Engineer: This site on an isochorismatase family protein from Vibrio vulnificus mixes greasy side chains with polar groups, so a binder must cover the former without stranding the latter away from water.

The target sequence: MLEKEKTGLIVVDVQGKLAQMVDQSEQMINNITKLIEGAKQLALPIIWLEQIPENLGATVAPIANALQEHKPLHKSTFSGCGTKAISDAIQASNVQQWLLCGIEAHICVYQTAVDLKHMGYQVEVVTERVESCISSSCCFC

The starting minibinder: QLRERRLREMRNFVEHFNDNPDQIVFTAKSILLGYSEEVKELFWDVVKELGTPEIIERVKKVLFP

Co-folded model of the target and the binder:
Amino acid sequence: MLEKEKTGLIVVDVQGKLAQMVDQSEQMINNITKLIEGAKQLALPIIWLEQIPENLGATVAPIANALQEHKPLHKSTFSGCGTKAISDAIQASNVQQWLLCGIEAHICVYQTAVDLKHMGYQVEVVTERVESCISSSCCFC
Amino acid sequence: QLRERRLREMRNFVEHFNDNPDQIVFTAKSILLGYSEEVKELFWDVVKELGTPEIIERVKKVLFP
Repeated sequence: MLEKEKTGLIVVDVQGKLAQMVDQSEQMINNITKLIEGAKQLALPIIWLEQIPENLGATVAPIANALQEHKPLHKSTFSGCGTKAISDAIQASNVQQWLLCGIEAHICVYQTAVDLKHMGYQVEVVTERVESCISSSCCFC
Repeated sequence: QLRERRLREMRNFVEHFNDNPDQIVFTAKSILLGYSEEVKELFWDVVKELGTPEIIERVKKVLFP
């Protein structure tokens, strides 16, 4: 069970070229946008990741607009935790639990979740197919 | 070391998702879009080592059409 006062959100690599490969990408983008807006209303820490944006493009416009107060952290590692600036931001956020959102099928979301668990965090991957406890109970009831 | 980290991550991923070929195929496509030839070949080596026959055939078609 994730407690909102100790929870942050990580938005992983929702970039144009990758998002175009996802079935129902518009629904995925809409769901992630709603999650970001809920996290902002709850004042949760948000970490925004982009994978090699010079190759994969920028974060899709609806999500980037929802994150306009934030700056994307760039990585070339699969896991966000493999990049020092991102790992530092994660540890500096002073949370116990992370919500991860992004393209569930992608190695970057999976490996970031694995690394976060190894660092001692509780982790919930929020997907369009599987209800999370926080999406059903806290932010989206 | 970036190469060694990528190998470990690729092995973990393929081992975990061997029963879900679509996720492994998606990652193969993403590597083709955004990573170097070295990363593509590294992922192919891992898939040959750990993938099911179905996964090997599907990834081969993506990476070497």

Analyst: Every structure and outcome here is computed, not measured. The binder's first helix lies along target Phe78 and Tyr110, its second runs past Ile107, His106 and Met21, and the following loop returns to Phe78.

Engineer: What does the first trial, T27A+Y35F, do?

Analyst: Predicted binding is sharply reduced, with no reliable placement of the binder. In the starting design, Thr27 in the second helix hydrogen-bonds to the backbone of target Ile107, and loop residue Tyr35 to target Gln51. Both hydroxyls go at once, so neither can be blamed alone.

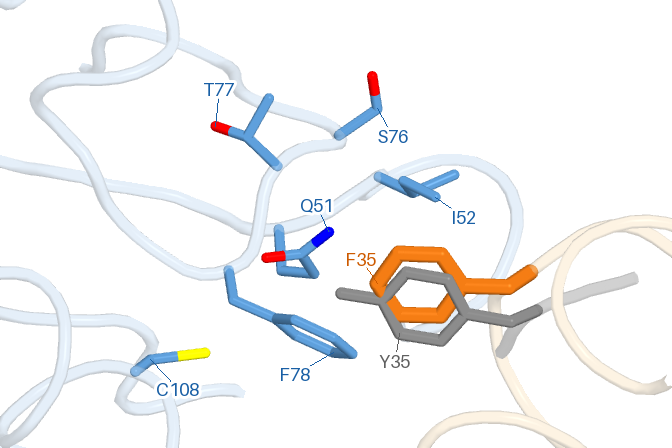
Y35F near target Gln51, Ile52 and Phe78, with the old side chain gray, the new one orange and target residues blue. Only one of the repeated predictions is pictured each time, with dashes for its possible hydrogen bonds; the text goes by what most predictions agree on, which may be fewer bonds.

Engineer: And N12D, in the first helix?

Analyst: It is predicted to be beneficial and becomes the incumbent. Asn12 only grazes target Tyr110 and Gln111, whereas Asp12 hydrogen-bonds to both and rests against the tyrosine. A carboxylate is a stronger acceptor than an amide, which plausibly suits these donors.

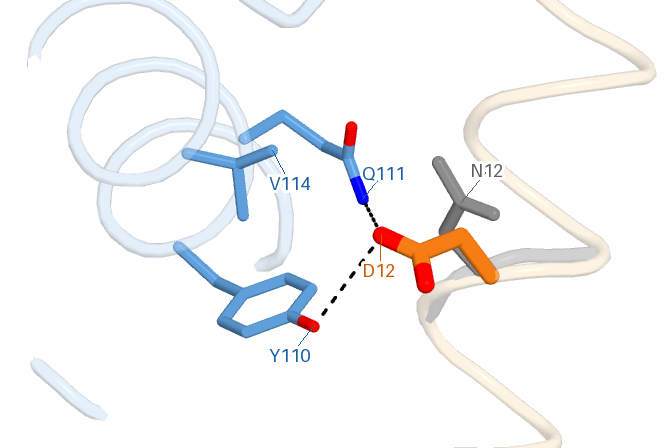
N12D beside target Tyr110, Gln111 and Val114.

Engineer: What about D12A+V39A?

Analyst: The pair underperforms badly in silico. Ala12 cannot make the aspartate's hydrogen bonds, and in the third helix Ala39 loses valine's faint contact with target Phe78. The lost bonds are the likelier cause, though the trial does not separate the two.

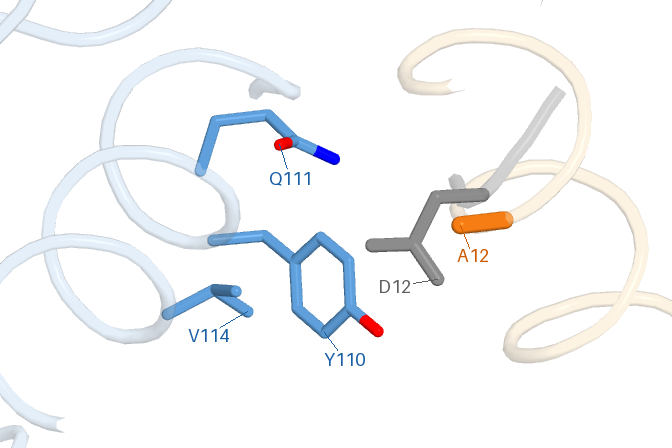
D12A beside target Tyr110, Gln111 and Val114.

Engineer: How does G34S fare, at the end of the second helix?

Analyst: It is predicted to be neutral, so Gly34 stays. Serine keeps the backbone hydrogen bond to target Asn55 and adds contact with Leu56, while binder Tyr35 gains a bond to the target's Ser76 backbone. The additions bring no evident advantage.

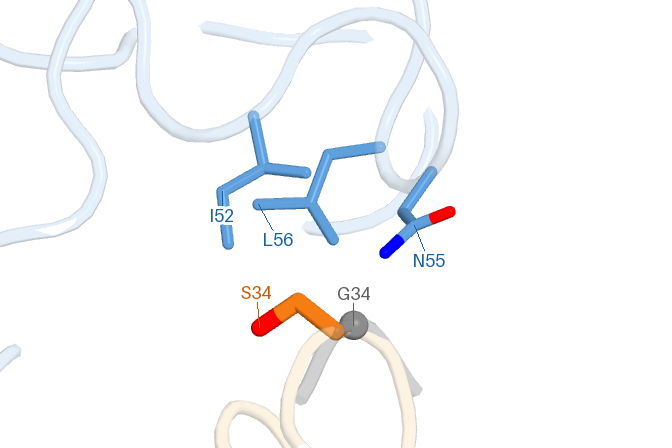
G34S near target Ile52, Asn55 and Leu56.

Engineer: Next is R6Y+Y35M.

Analyst: This variant is predicted to bind more weakly, and it docks differently. Binder Arg6 and Tyr35 both lie against target Phe78 in the incumbent. Now Tyr6 meets target Lys4 and Glu5, and Met35 meets Leu2, Lys4 and Thr7, which says little about their fit at the original site.

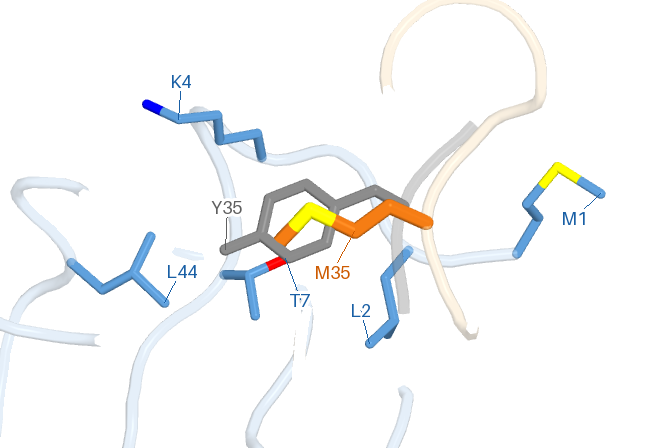
Y35M near target Leu2, Lys4 and Thr7, with the old binder superposed on the new pose.

Engineer: And Y35M+D45E?

Analyst: The pair is predicted to be strongly deleterious, leaving no trustworthy complex. Methionine gives up the tyrosine's hydrogen bond to target Gln51, while Asp45, in the third helix, has no stable target contact to lose. Their shares in the loss are unclear.

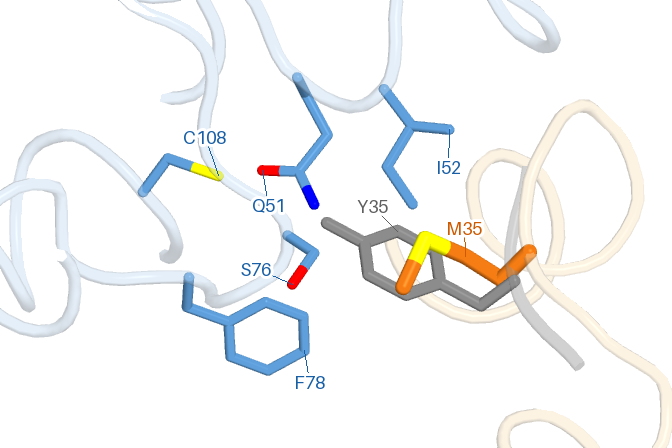
Y35M near target Gln51, Ile52 and Phe78.

Engineer: What happens with R6Y+Q23A?

Analyst: Predicted binding is improved, and both substitutions join the incumbent. Tyr6, in the first helix, keeps arginine's hydrogen bond to the target's Ser76 backbone and its contact with Phe78, perhaps helped by a stiffer, aromatic side chain. Ala23, in the second, surrenders glutamine's bond to the target's Glu104 backbone, so that bond appears dispensable here.

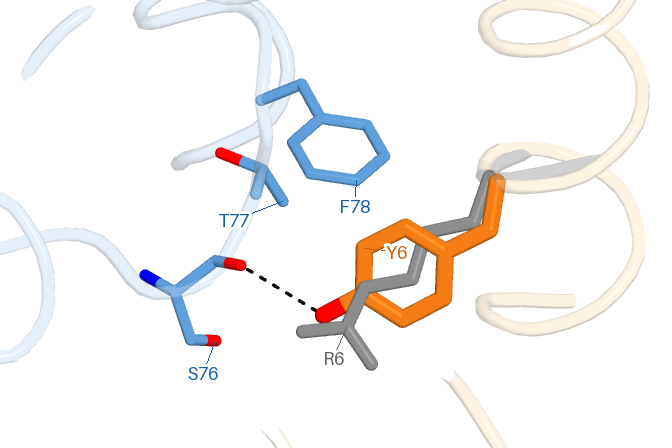
R6Y beside target Ser76, Thr77 and Phe78.

Engineer: How about F26V+Y35H?

Analyst: It is predicted to bind far more weakly, with no dependable pose. Phe26, in the second helix, nestles among target Leu18, Met21, Val22, Ile103 and His106. Valine is probably too short to fill that largely hydrophobic patch, but the more polar His35 may also contribute.

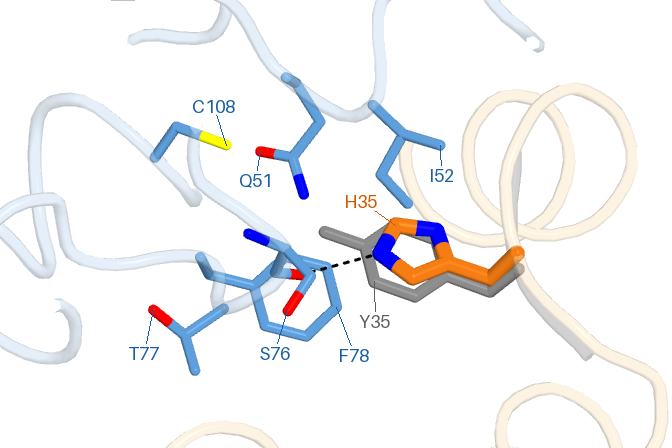
Y35H near target Gln51, Ile52 and Phe78.

Engineer: And L2E+Y35M?

Analyst: This pair outperforms the incumbent in silico and replaces it. Near the binder's N-terminus, Leu2 merely brushes target Thr77, and Glu2 makes no lasting contact. Met35 keeps Phe78 but lets go of Gln51 and Ile52. The contacts do not explain the gain, and since Y35M also appears in two losing trials, its value may depend on the surrounding sequence.

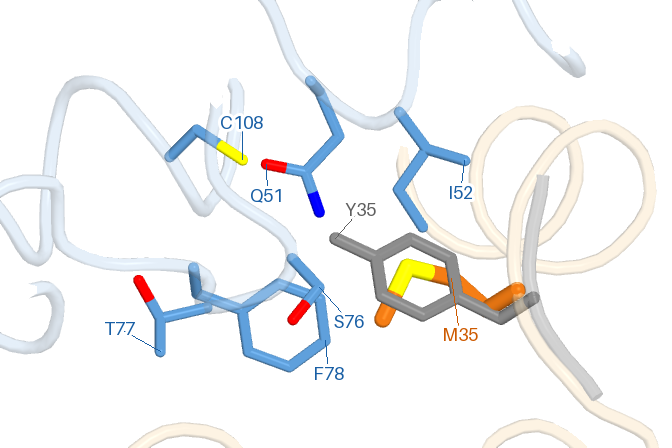
Y35M near target Gln51, Ile52 and Phe78.

Engineer: What does F13Y do?

Analyst: Predicted binding falls steeply, and the binder's position becomes uncertain. Phe13, in the first helix, sits against target Ile107 and Tyr110. The added hydroxyl presumably finds either no room or no partner there.

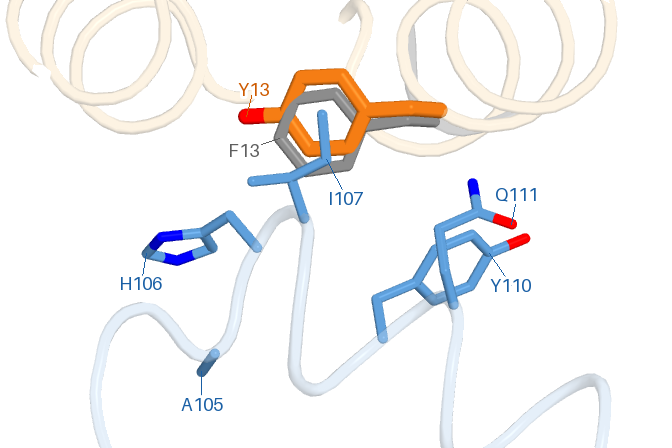
F13Y among target His106, Ile107, Tyr110 and Gln111.

Engineer: Then E9T+T27N?

Analyst: These are predicted to be highly deleterious together, and no credible pose emerges. Binder Glu9 lies along target Phe78 and Gln111, with a backbone hydrogen bond to the latter, despite the like charge of nearby Asp115. Threonine removes that charge but has less reach, while Asn27 may not reproduce threonine's fit against target Ile107. Either could be responsible.

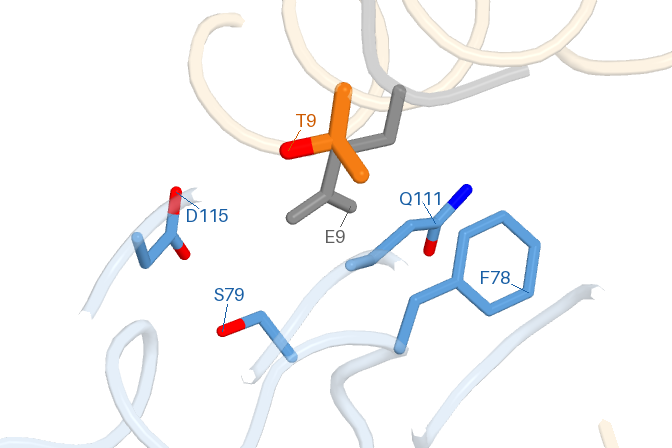
E9T near target Phe78, Gln111 and Asp115.

Engineer: What about Y6F+D12Q?

Analyst: The variant underperforms by a wide margin in silico. Phe6 still touches target Phe78 but has no hydroxyl for the Ser76 backbone, and the longer, uncharged Gln12 loses the bonds to Tyr110 and Gln111. Binder Phe17, Phe26 and Ser30 also shed contacts, suggesting a wider loosening.

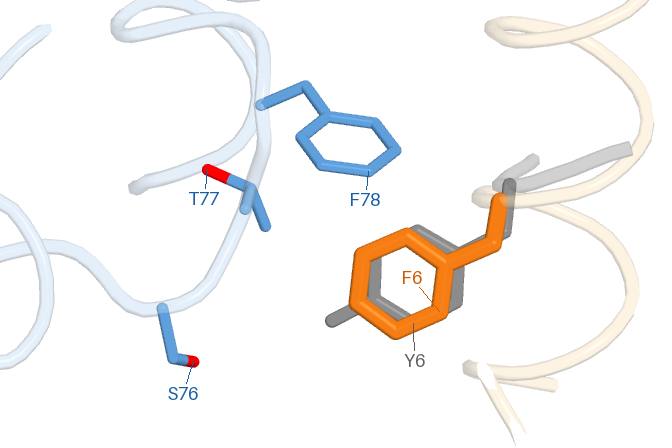
Y6F beside target Ser76, Thr77 and Phe78.

Engineer: And E9R+A23F?

Analyst: Predicted binding is greatly reduced, and the binder shifts elsewhere. Arg9 leaves target Phe78 and Gln111 for Ala43, and Phe23 ends up by Glu37 and Gly38 instead of Ala105. No salt bridge to Asp115 results from the charge reversal, though the bulk at position 23 could be what displaces the binder.

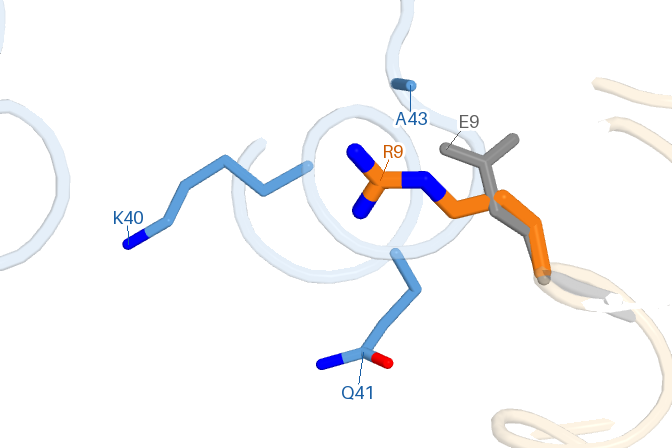
E9R near target Lys40, Gln41 and Ala43, with the old binder superposed on the new pose.

Engineer: How does F17M+L33G do?

Analyst: It is predicted to bind more weakly. In the first helix, Met17 retains target Ala105 but loses the ring's contact with Tyr110. In the second, Gly33 abandons target Met21 and may destabilize the helix. Reduced hydrophobic coverage could explain the decline, even though binder Phe13 picks up target His106.

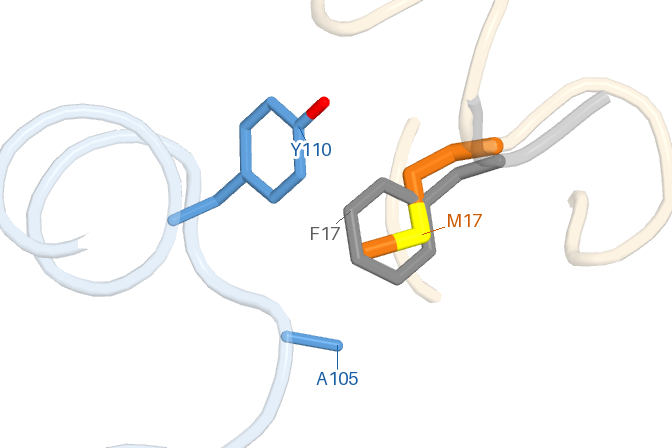
F17M beside target Ala105 and Tyr110.

Engineer: What of the reversion Y6R?

Analyst: It is predicted to be severely deleterious, with no convincing docking. Arginine makes the same contacts with target Ser76 and Phe78 in the starting design, so hydrogen bonding alone cannot be the reason. Tyrosine itself matters in the incumbent, perhaps because its ring helps cover Phe78 now that position 35 is methionine.

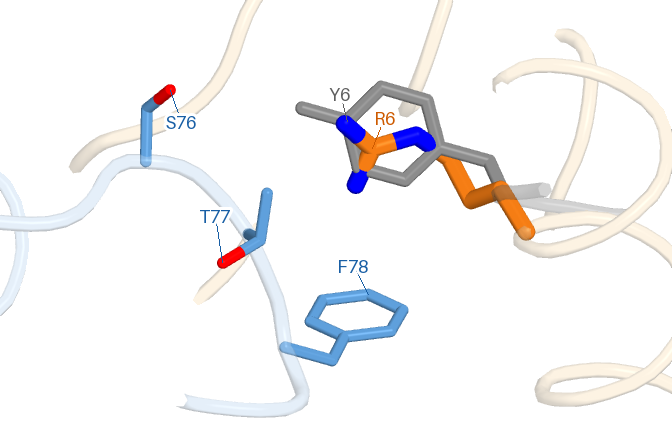
Y6R beside target Ser76, Thr77 and Phe78.

Engineer: And F13M?

Analyst: In silico it underperforms heavily. Met13 loses target Ile107 and only skims Tyr110. Binder Phe17, Asn20 and Ala23 gain contact with target His106, while Phe26 loses it along with Leu18. Taken with F13Y, this suggests the spot needs a flat, fully nonpolar ring.

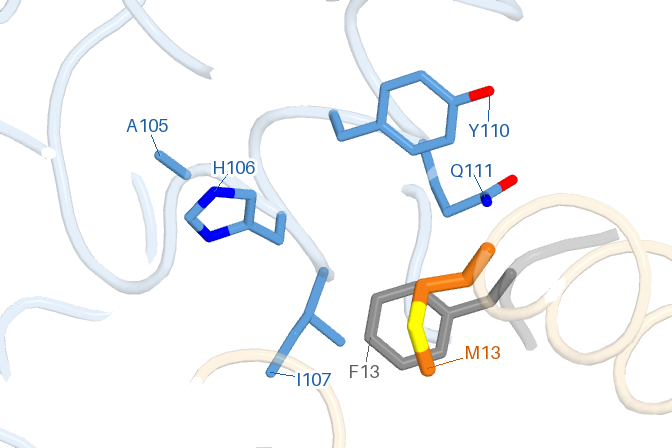
F13M among target His106, Ile107, Tyr110 and Gln111.

Engineer: What does H16N+M35F give?

Analyst: Predicted binding is reduced, despite added contacts. Asn16, in the first helix, keeps histidine's contact with target Tyr110 and adds a hydrogen bond to it. Phe35 touches target Gln51 as well as Phe78.

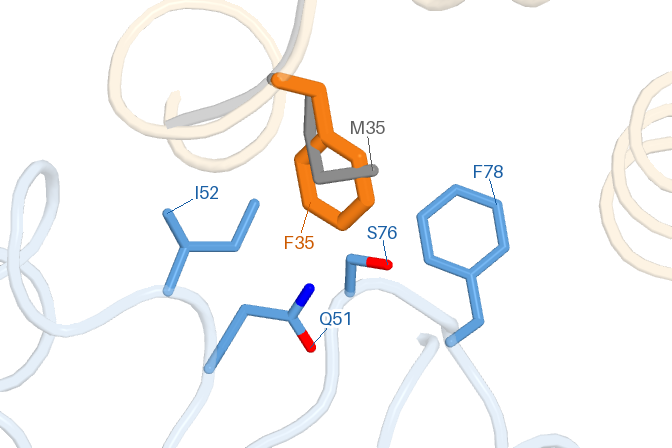
M35F near target Gln51, Ile52 and Phe78.

Engineer: And H16N alone?

Analyst: Predicted binding is essentially unchanged, so His16 stays. The hydrogen bond to target Tyr110 forms again, perhaps only repaying the loss of the histidine ring. This points to M35F as the liability in the previous trial, possibly because it sets a rigid ring against Gln51 with no hydroxyl to offer.

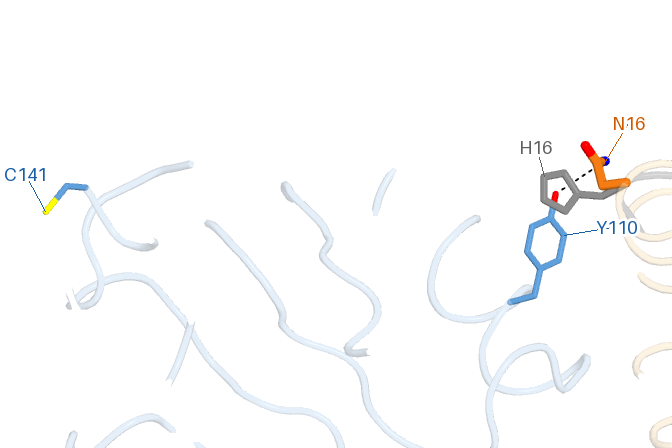
H16N beside target Tyr110 and Cys141.

Engineer: Which design comes out best overall?

Analyst: The one carrying L2E+R6Y+N12D+Q23A+Y35M. It is predicted to bind much more tightly than the start, with a confidently modelled interface.

Its sequence: QERERYLREMRDFVEHFNDNPDAIVFTAKSILLGMSEEVKELFWDVVKELGTPEIIERVKKVLFP

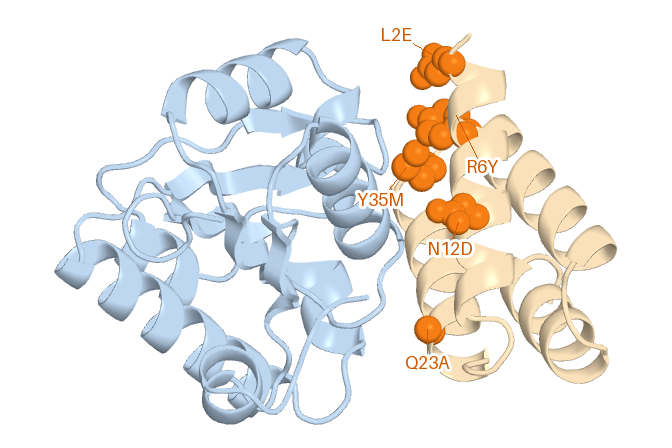
The final complex, with the target pale blue, the binder pale orange and side chains that differ from the start as orange spheres.

Engineer: So what does this target want from a binder?

Analyst: The predictions favor nonpolar coverage edged with well-placed hydrogen bonds. The best-supported choices are binder Phe13 against target Ile107 and Tyr110, Tyr6 against Phe78 and the Ser76 backbone, and a short carboxylate, Asp12, facing Tyr110 and Gln111.

They also favor keeping binder Glu9, Phe17, Phe26, Thr27 and Leu33, although these change only in paired substitutions. Binder Arg5 keeps its salt bridge to target Asp115 but is never tested. Position 23 can be small, Asn16 and Ser34 are tolerated, and methionine appears preferable to phenylalanine at 35 in the final sequence.

They argue against a hydroxyl or a flexible chain at 13, restoring arginine at 6, trimming the hydrophobic side chains, and assuming that extra contacts mean tighter predicted binding.